Q: The target is the histidine-containing phosphotransfer protein of Turnera subulata: MVGINIRLQQTNFIKHLQDQGILDNNFNNFLSLRIENPGLVVEVIAGFIHNSDTTISELNDQLHADDLDFAKVGHYVHQLKGSSASIGGYRMVLEVLGLRDGCYEGDRNKCFEAFEKVKEEYQILKENLVIISEVQQLEQTLMANVAARRARA

The starting minibinder is: RRLRKYRRLRDAFRQNYRRQRRDDDDDDYDDDDFLPFFRDVYRRVARRRGEDPDDDDFLALFR

Folding the sequences together gives this model.
């Protein structure tokens, strides 16, 4: 009964994030693949955070450089667009597209304003993804403990 | 080789990215946009399974 409550609570939590647009339905594709790839959701989240932290750090450096290079900014924006769309970060994708538009126009101020919004939405998404990852890891540990008790019996 | 589950994972990344573009006037699509993310996940999943990530196997997923 406790395991059923944890699964229901996580399902409701993910649905809540989707209702707010923090996630979209694309995220569900990784949940469905867990059967043949145990721990996949944990690894997808870890990969997303690592790649996004790196790309945002590079964007920050490029946008604050005296010789702003919109081609380099555009390269990292496309990577961030790909990763945020793939994990299903709907609100983050919208702000990344705003940054791309500023880069495409060569508008430094628009890029700064959009980049701040990208960082805000990334932080919200990241914090919620960490919660999902921690619950997934806990669930995995509990299932392993149940299996170990049954093998001993 | 045993690439079938990695092909399904690749397809999930690609499908997710393509869905974001369907209602967008922007046709700025390139599979390379999600490649660094997918490569990192591929390596993480392989290591979790006790496998060495193989660059040739990864490249076969993106011909």

Where does it sit?

A: Its two helices cover a mostly helical site. The first lies along target F30, L40 and A85, and the second over target V44, G47 and H78. An acidic binder loop approaches target K81 and R100. Every structure and effect described here is computed, not measured.

Q: Binder D28 touches target H78, and F37 rests on target V44, G47, F48, S83, S86 and I87. Is D28A with F37W predicted to weaken binding?

A: Yes, greatly, and no reliable pose emerges. Tryptophan may be too bulky there, though either mutation could be responsible.

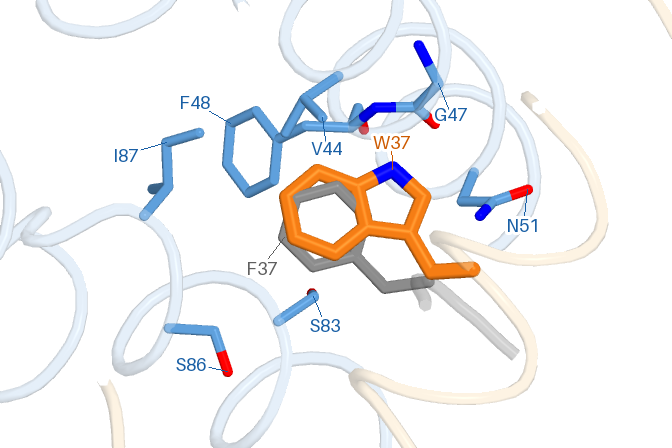
F37W near target G47, F48 and S86, with the old side chain gray, the new orange and target residues blue. Only one of the repeated predictions is pictured each time, with dashes for its possible hydrogen bonds; the text goes by what most predictions agree on, which may be fewer bonds.

Q: R8 forms a salt bridge with target E36, while binder D24 has no steady partner. How would you describe the predicted impact of R8E with D24G?

A: Strongly negative, with no dependable placement. Glutamate may repel E36, and glycine may loosen the binder.

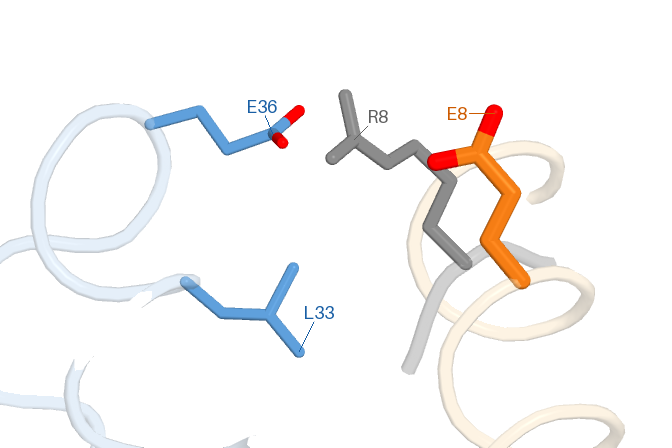
R8E, overlaid on the earlier pose, near target L33 and E36.

Q: Q15 grazes target N29, and Y17 covers target K81, G82 and A85. What is the expected effect of Q15I with Y17P?

A: Much diminished binding, and the pose becomes uncertain. Proline probably disrupts the first helix, besides removing an aromatic contact.

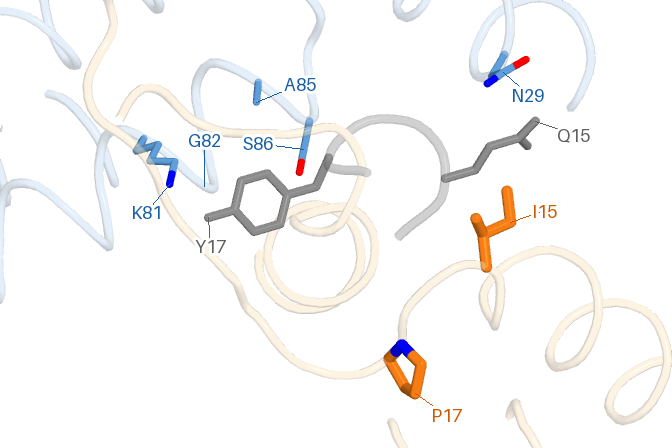
Y17P and Q15I, overlaid on the earlier pose, near target N29, K81 and A85.

Q: F13 leans on target F30, and D33 on target H78. Is the F13V, D33S mutant a stronger binder?

A: No, it is predicted to be far weaker, without a convincing pose. Both smaller side chains may fall short of those rings.

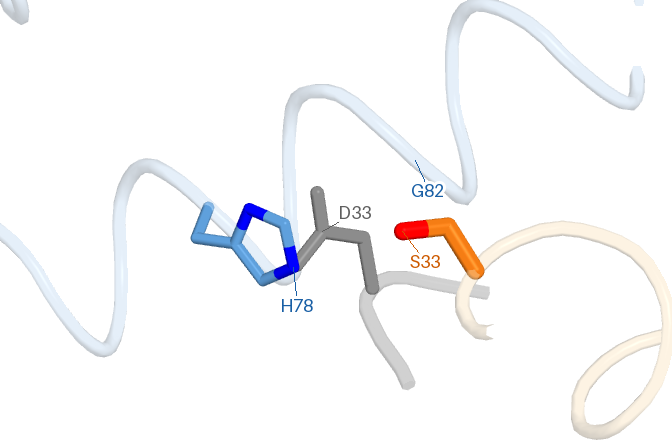
D33S near target H78 and G82.

Q: A12 brushes target N29, F30 and L33, and F37 lies over target G47 and F48. Will A12V with F37E bind worse?

A: Yes, far worse in the prediction, with no settled arrangement. Burying a charge in that largely nonpolar patch is probably costly.

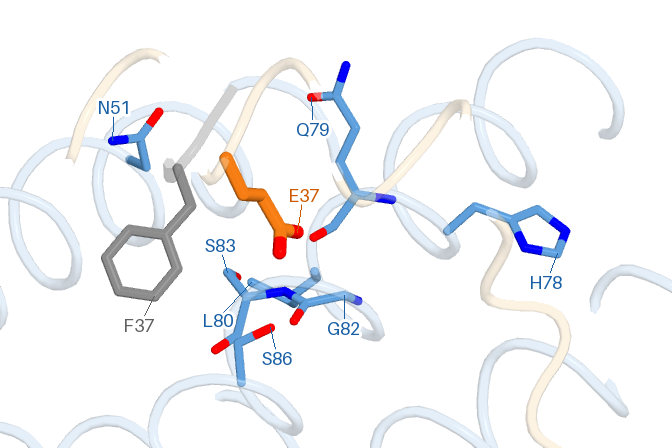
F37E, overlaid on the earlier pose, near target N51, S83 and S86.

Q: N16 hydrogen-bonds to target N26, N29 and S86, and D33 touches target H78. Does N16G with D33R weaken predicted binding?

A: Yes, sharply. Glycine keeps only a backbone bond to N26. Arginine bonds to H78 but brings positive charge near target K81. Either change could hurt.

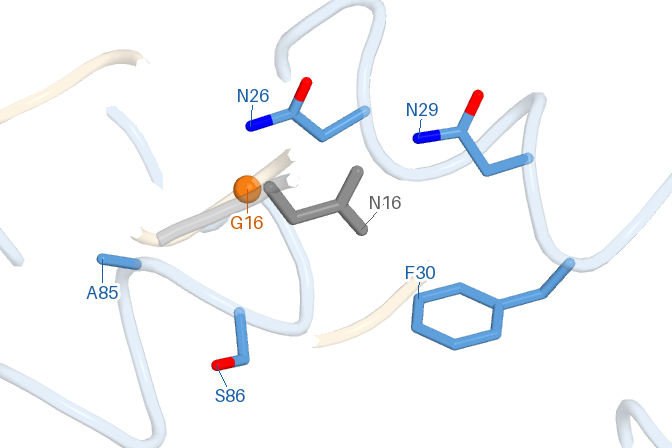
N16G near target N26, N29 and S86.

Q: Q20 bonds to target D24 and touches target A85, while P36 meets target Q79. What impact do Q20F and P36R have?

A: Most likely a very negative one, by the prediction. Phenylalanine reaches target A85, Y90 and V93, and arginine still meets Q79, but binder N16 loses a backbone bond. The new bulk may shift the helices.

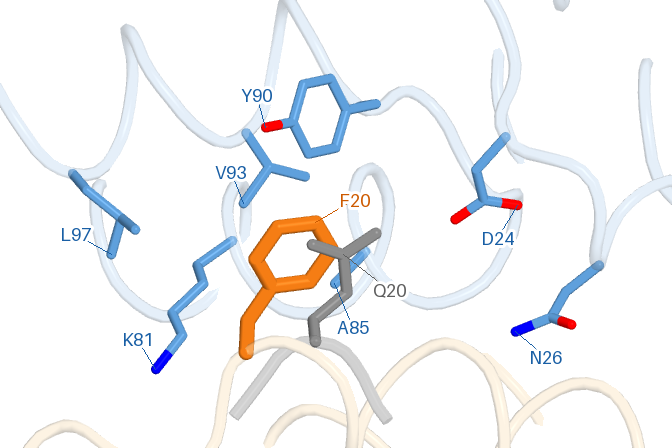
Q20F near target A85, Y90 and V93.

Q: F13 contacts target F30, and Y17 the stretch around target K81. Briefly, what is expected of F13N with Y17K?

A: A large loss of binding, with no trustworthy pose. Two aromatic contacts go at once, and lysine may repel K81.

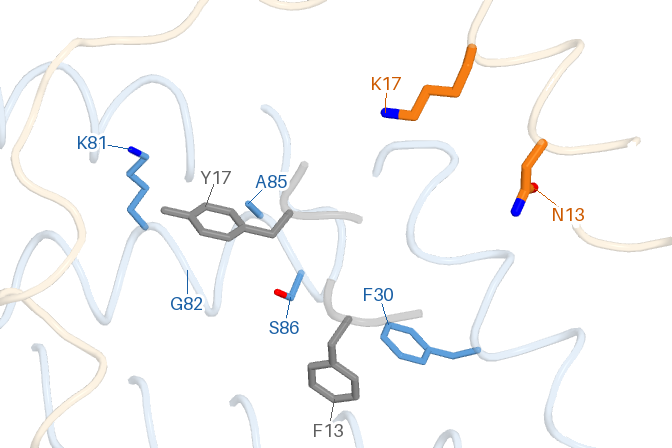
Y17K and F13N, overlaid on the earlier pose, near target F30 and K81.

Q: Neither R1 nor Y29 contacts the target steadily. Is the R1L, Y29W mutant stronger?

A: Yes, predicted stronger, and it replaces the starting design as the current lead. L1 stays free, while W29 packs against target K81 and L97. Its larger ring plausibly anchors the loop, though the mutations are not tested separately.

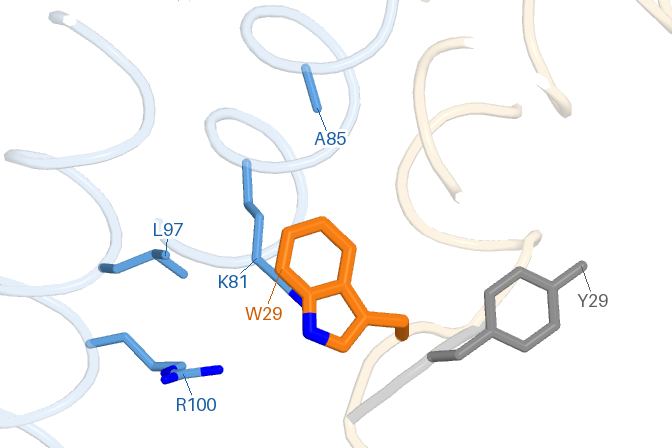
Y29W near target K81 and L97.

Q: In the current lead, K5 and R49 both bond to the backbone of target E36, and R49 also to target N37. Will K5F with R49N bind worse?

A: No, better in the prediction, so both are carried forward. F5 spreads over target L33, E36, N37 and L40, while N49 only skims N37. Nonpolar packing may outweigh the lost hydrogen bonds.

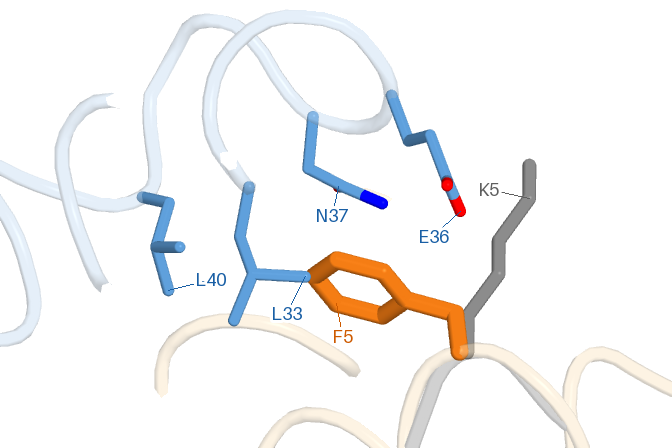
K5F near target L33, E36, N37 and L40.

Q: D33 now bonds to target H78 and pairs with target K81. R44 lies along target E43, A46 and G47. Does D33N with R44N weaken predicted binding?

A: Yes, it does. N33 touches H78 but loses the hydrogen bond and salt bridge, and N44 reaches only E43. Lost charge or lost reach could explain it.

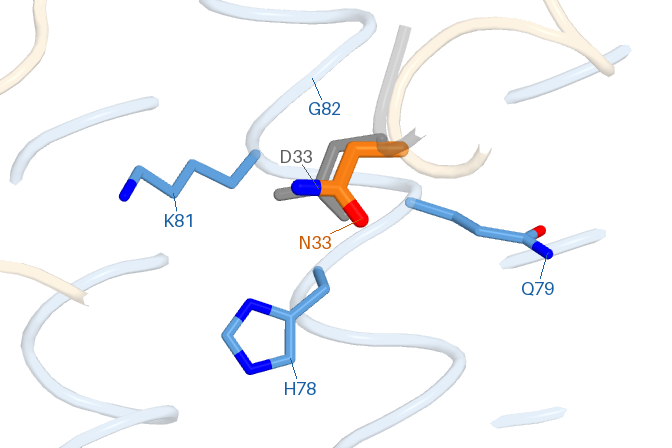
D33N near target H78 and K81.

Q: L3 has no steady partner, and Q15 bonds to target N29. What is the predicted impact of L3R with Q15R?

A: Negligible, most likely, so the current lead stays. R3 makes no lasting contact and R15 hardly reaches N29, suggesting that bond is dispensable.

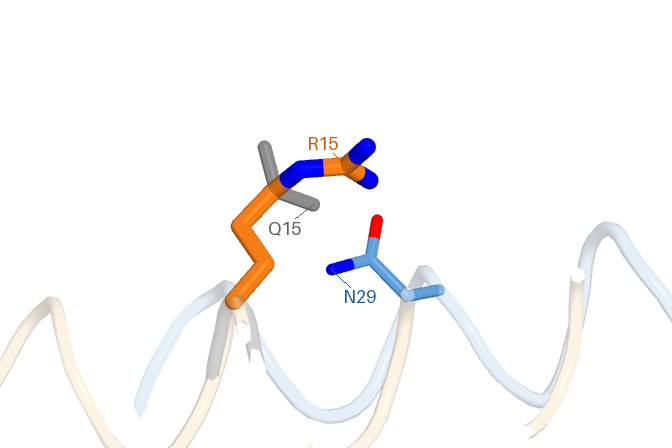
Q15R near target N29.

Q: Q15 holds target N29, while D28 now pairs with target K81 and R100 and bonds to target Y104. What should I expect from Q15H with D28T?

A: Essentially no change in predicted binding. H15 grazes target N26 and N29, and T28 keeps only a backbone bond to K81. Binder D25 and D27 gain salt bridges to R100 and K81, apparently compensating.

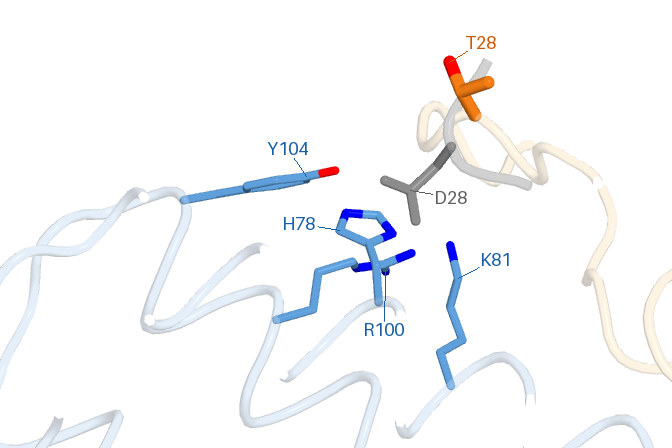
D28T near target K81, R100 and Y104.

Q: R8 forms a salt bridge with target E36, and R48 with target E43. Is the R8N, R48K mutant stronger?

A: No, it is predicted to bind about as well. Both bridges disappear, although K48 still touches E43. Neither seems essential, so the earlier R8E mutant may have suffered from repulsion or from D24G.

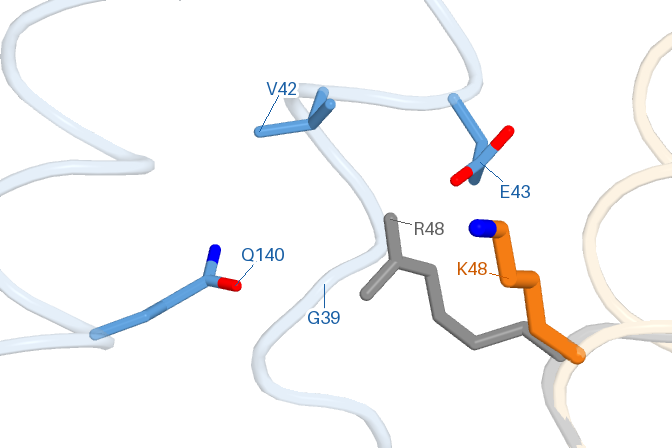
R48K near target G39 and E43.

Q: D28 pairs with target K81 and R100, and F37 covers target G47, F48, S83 and S86. Will D28F with F37Y bind worse?

A: No, about equally in the prediction, and neither is kept. F28 trades salt bridges for packing on target V77, H78, K81, L97 and R100. Y37 preserves the ring's contacts and bonds to the backbone of target V44, so a similar shape seems acceptable.

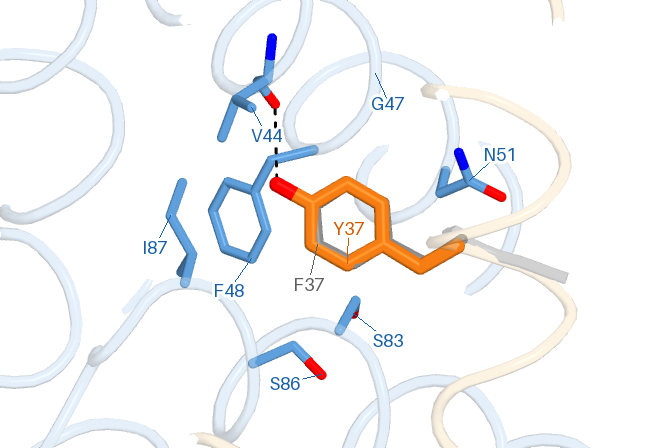
F37Y near target V44, G47, F48 and S86.

Q: F5 covers target L33, E36, N37 and L40, and R19 bonds to target N26. Does F5L with R19P weaken predicted binding?

A: Yes, severely. L5 reaches only N37, P19 has no steady partner, and neighbouring binder Q20 loses its contacts. Proline may distort the helix, compounding the lost packing.

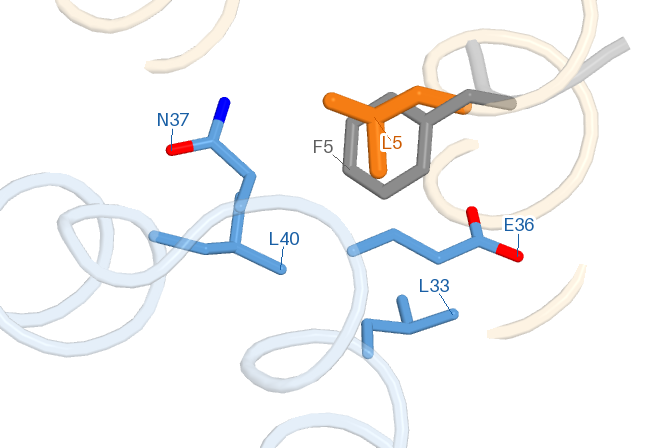
F5L near target L33, N37 and L40.

Q: Q20 bonds to target D24 and touches target A85 and V93, while D54 has no steady contact. What is the predicted impact of Q20A with D54T?

A: Positive, most likely, making this the current lead. A20 touches only A85, and T54 stays free. Binder D25 and D27 take over the loop's salt bridges from D28. A smaller residue may let the loop settle, but the contacts offer no clear explanation.

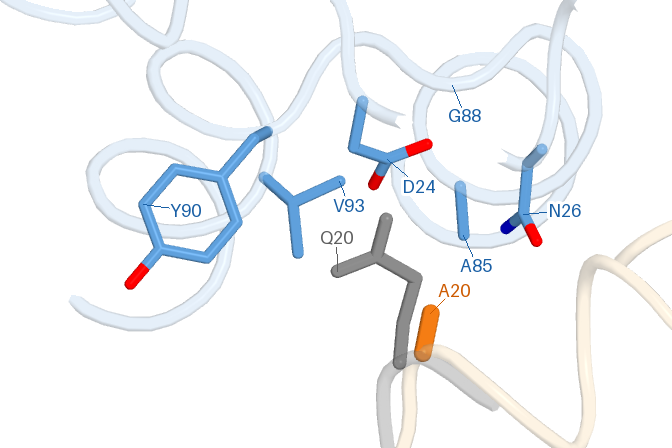
Q20A near target D24, A85 and V93.

Q: L9 packs against target F30 and L40, and F37 against target G47, F48, S83 and S86. What is expected from L9W with F37L?

A: Greatly diminished binding. W9 leaves F30 for target N37 while keeping L40, and L37 loses S86. Binder F5 also loses L33 and L40, so tryptophan may crowd it, while leucine may underfill the site around G47.

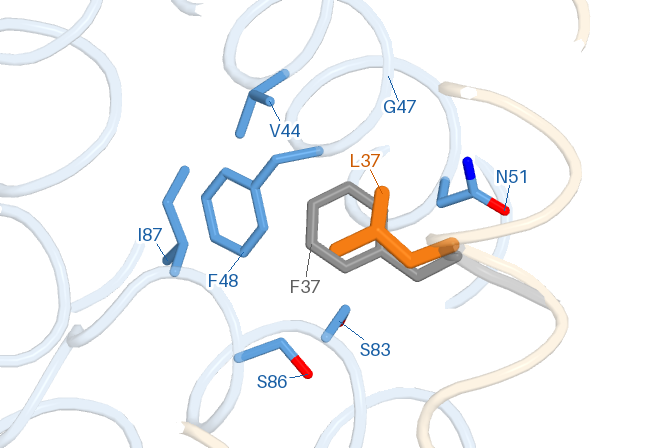
F37L near target G47, F48, S83 and S86.

Q: Which design is best overall?

A: The one carrying R1L, K5F, Q20A, Y29W, R49N and D54T. It has a confident modelled interface and is predicted to bind far better than the start: LRLRFYRRLRDAFRQNYRRARRDDDDDDWDDDDFLPFFRDVYRRVARRNGEDPTDDDFLALFR

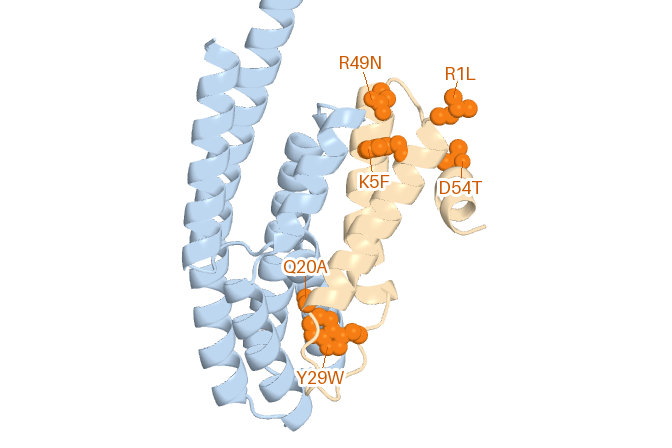
The final complex, with the target pale blue, the binder pale orange and changed side chains as orange spheres.

Q: What does this target want from a binder?

A: With mutations always paired, single positions are judged by inference. The predictions favor nonpolar packing from binder F5, L9 and F13 over target F30, L33 and L40, plus Y17 and W29 around target K81. Binder position 37 suits phenylalanine or tyrosine against target G47 and F48, while 20 suits a small residue.

They also favor keeping binder N16 for its hydrogen bonds, and acidic residues at 33 and in the loop, facing target K81 and R100. Binder positions 15, 28 and 48 look more forgiving. They disfavor prolines in the first helix, like charges facing target E36 or K81, extra bulk at binder 9 or 20, and tryptophan, leucine or glutamate at 37.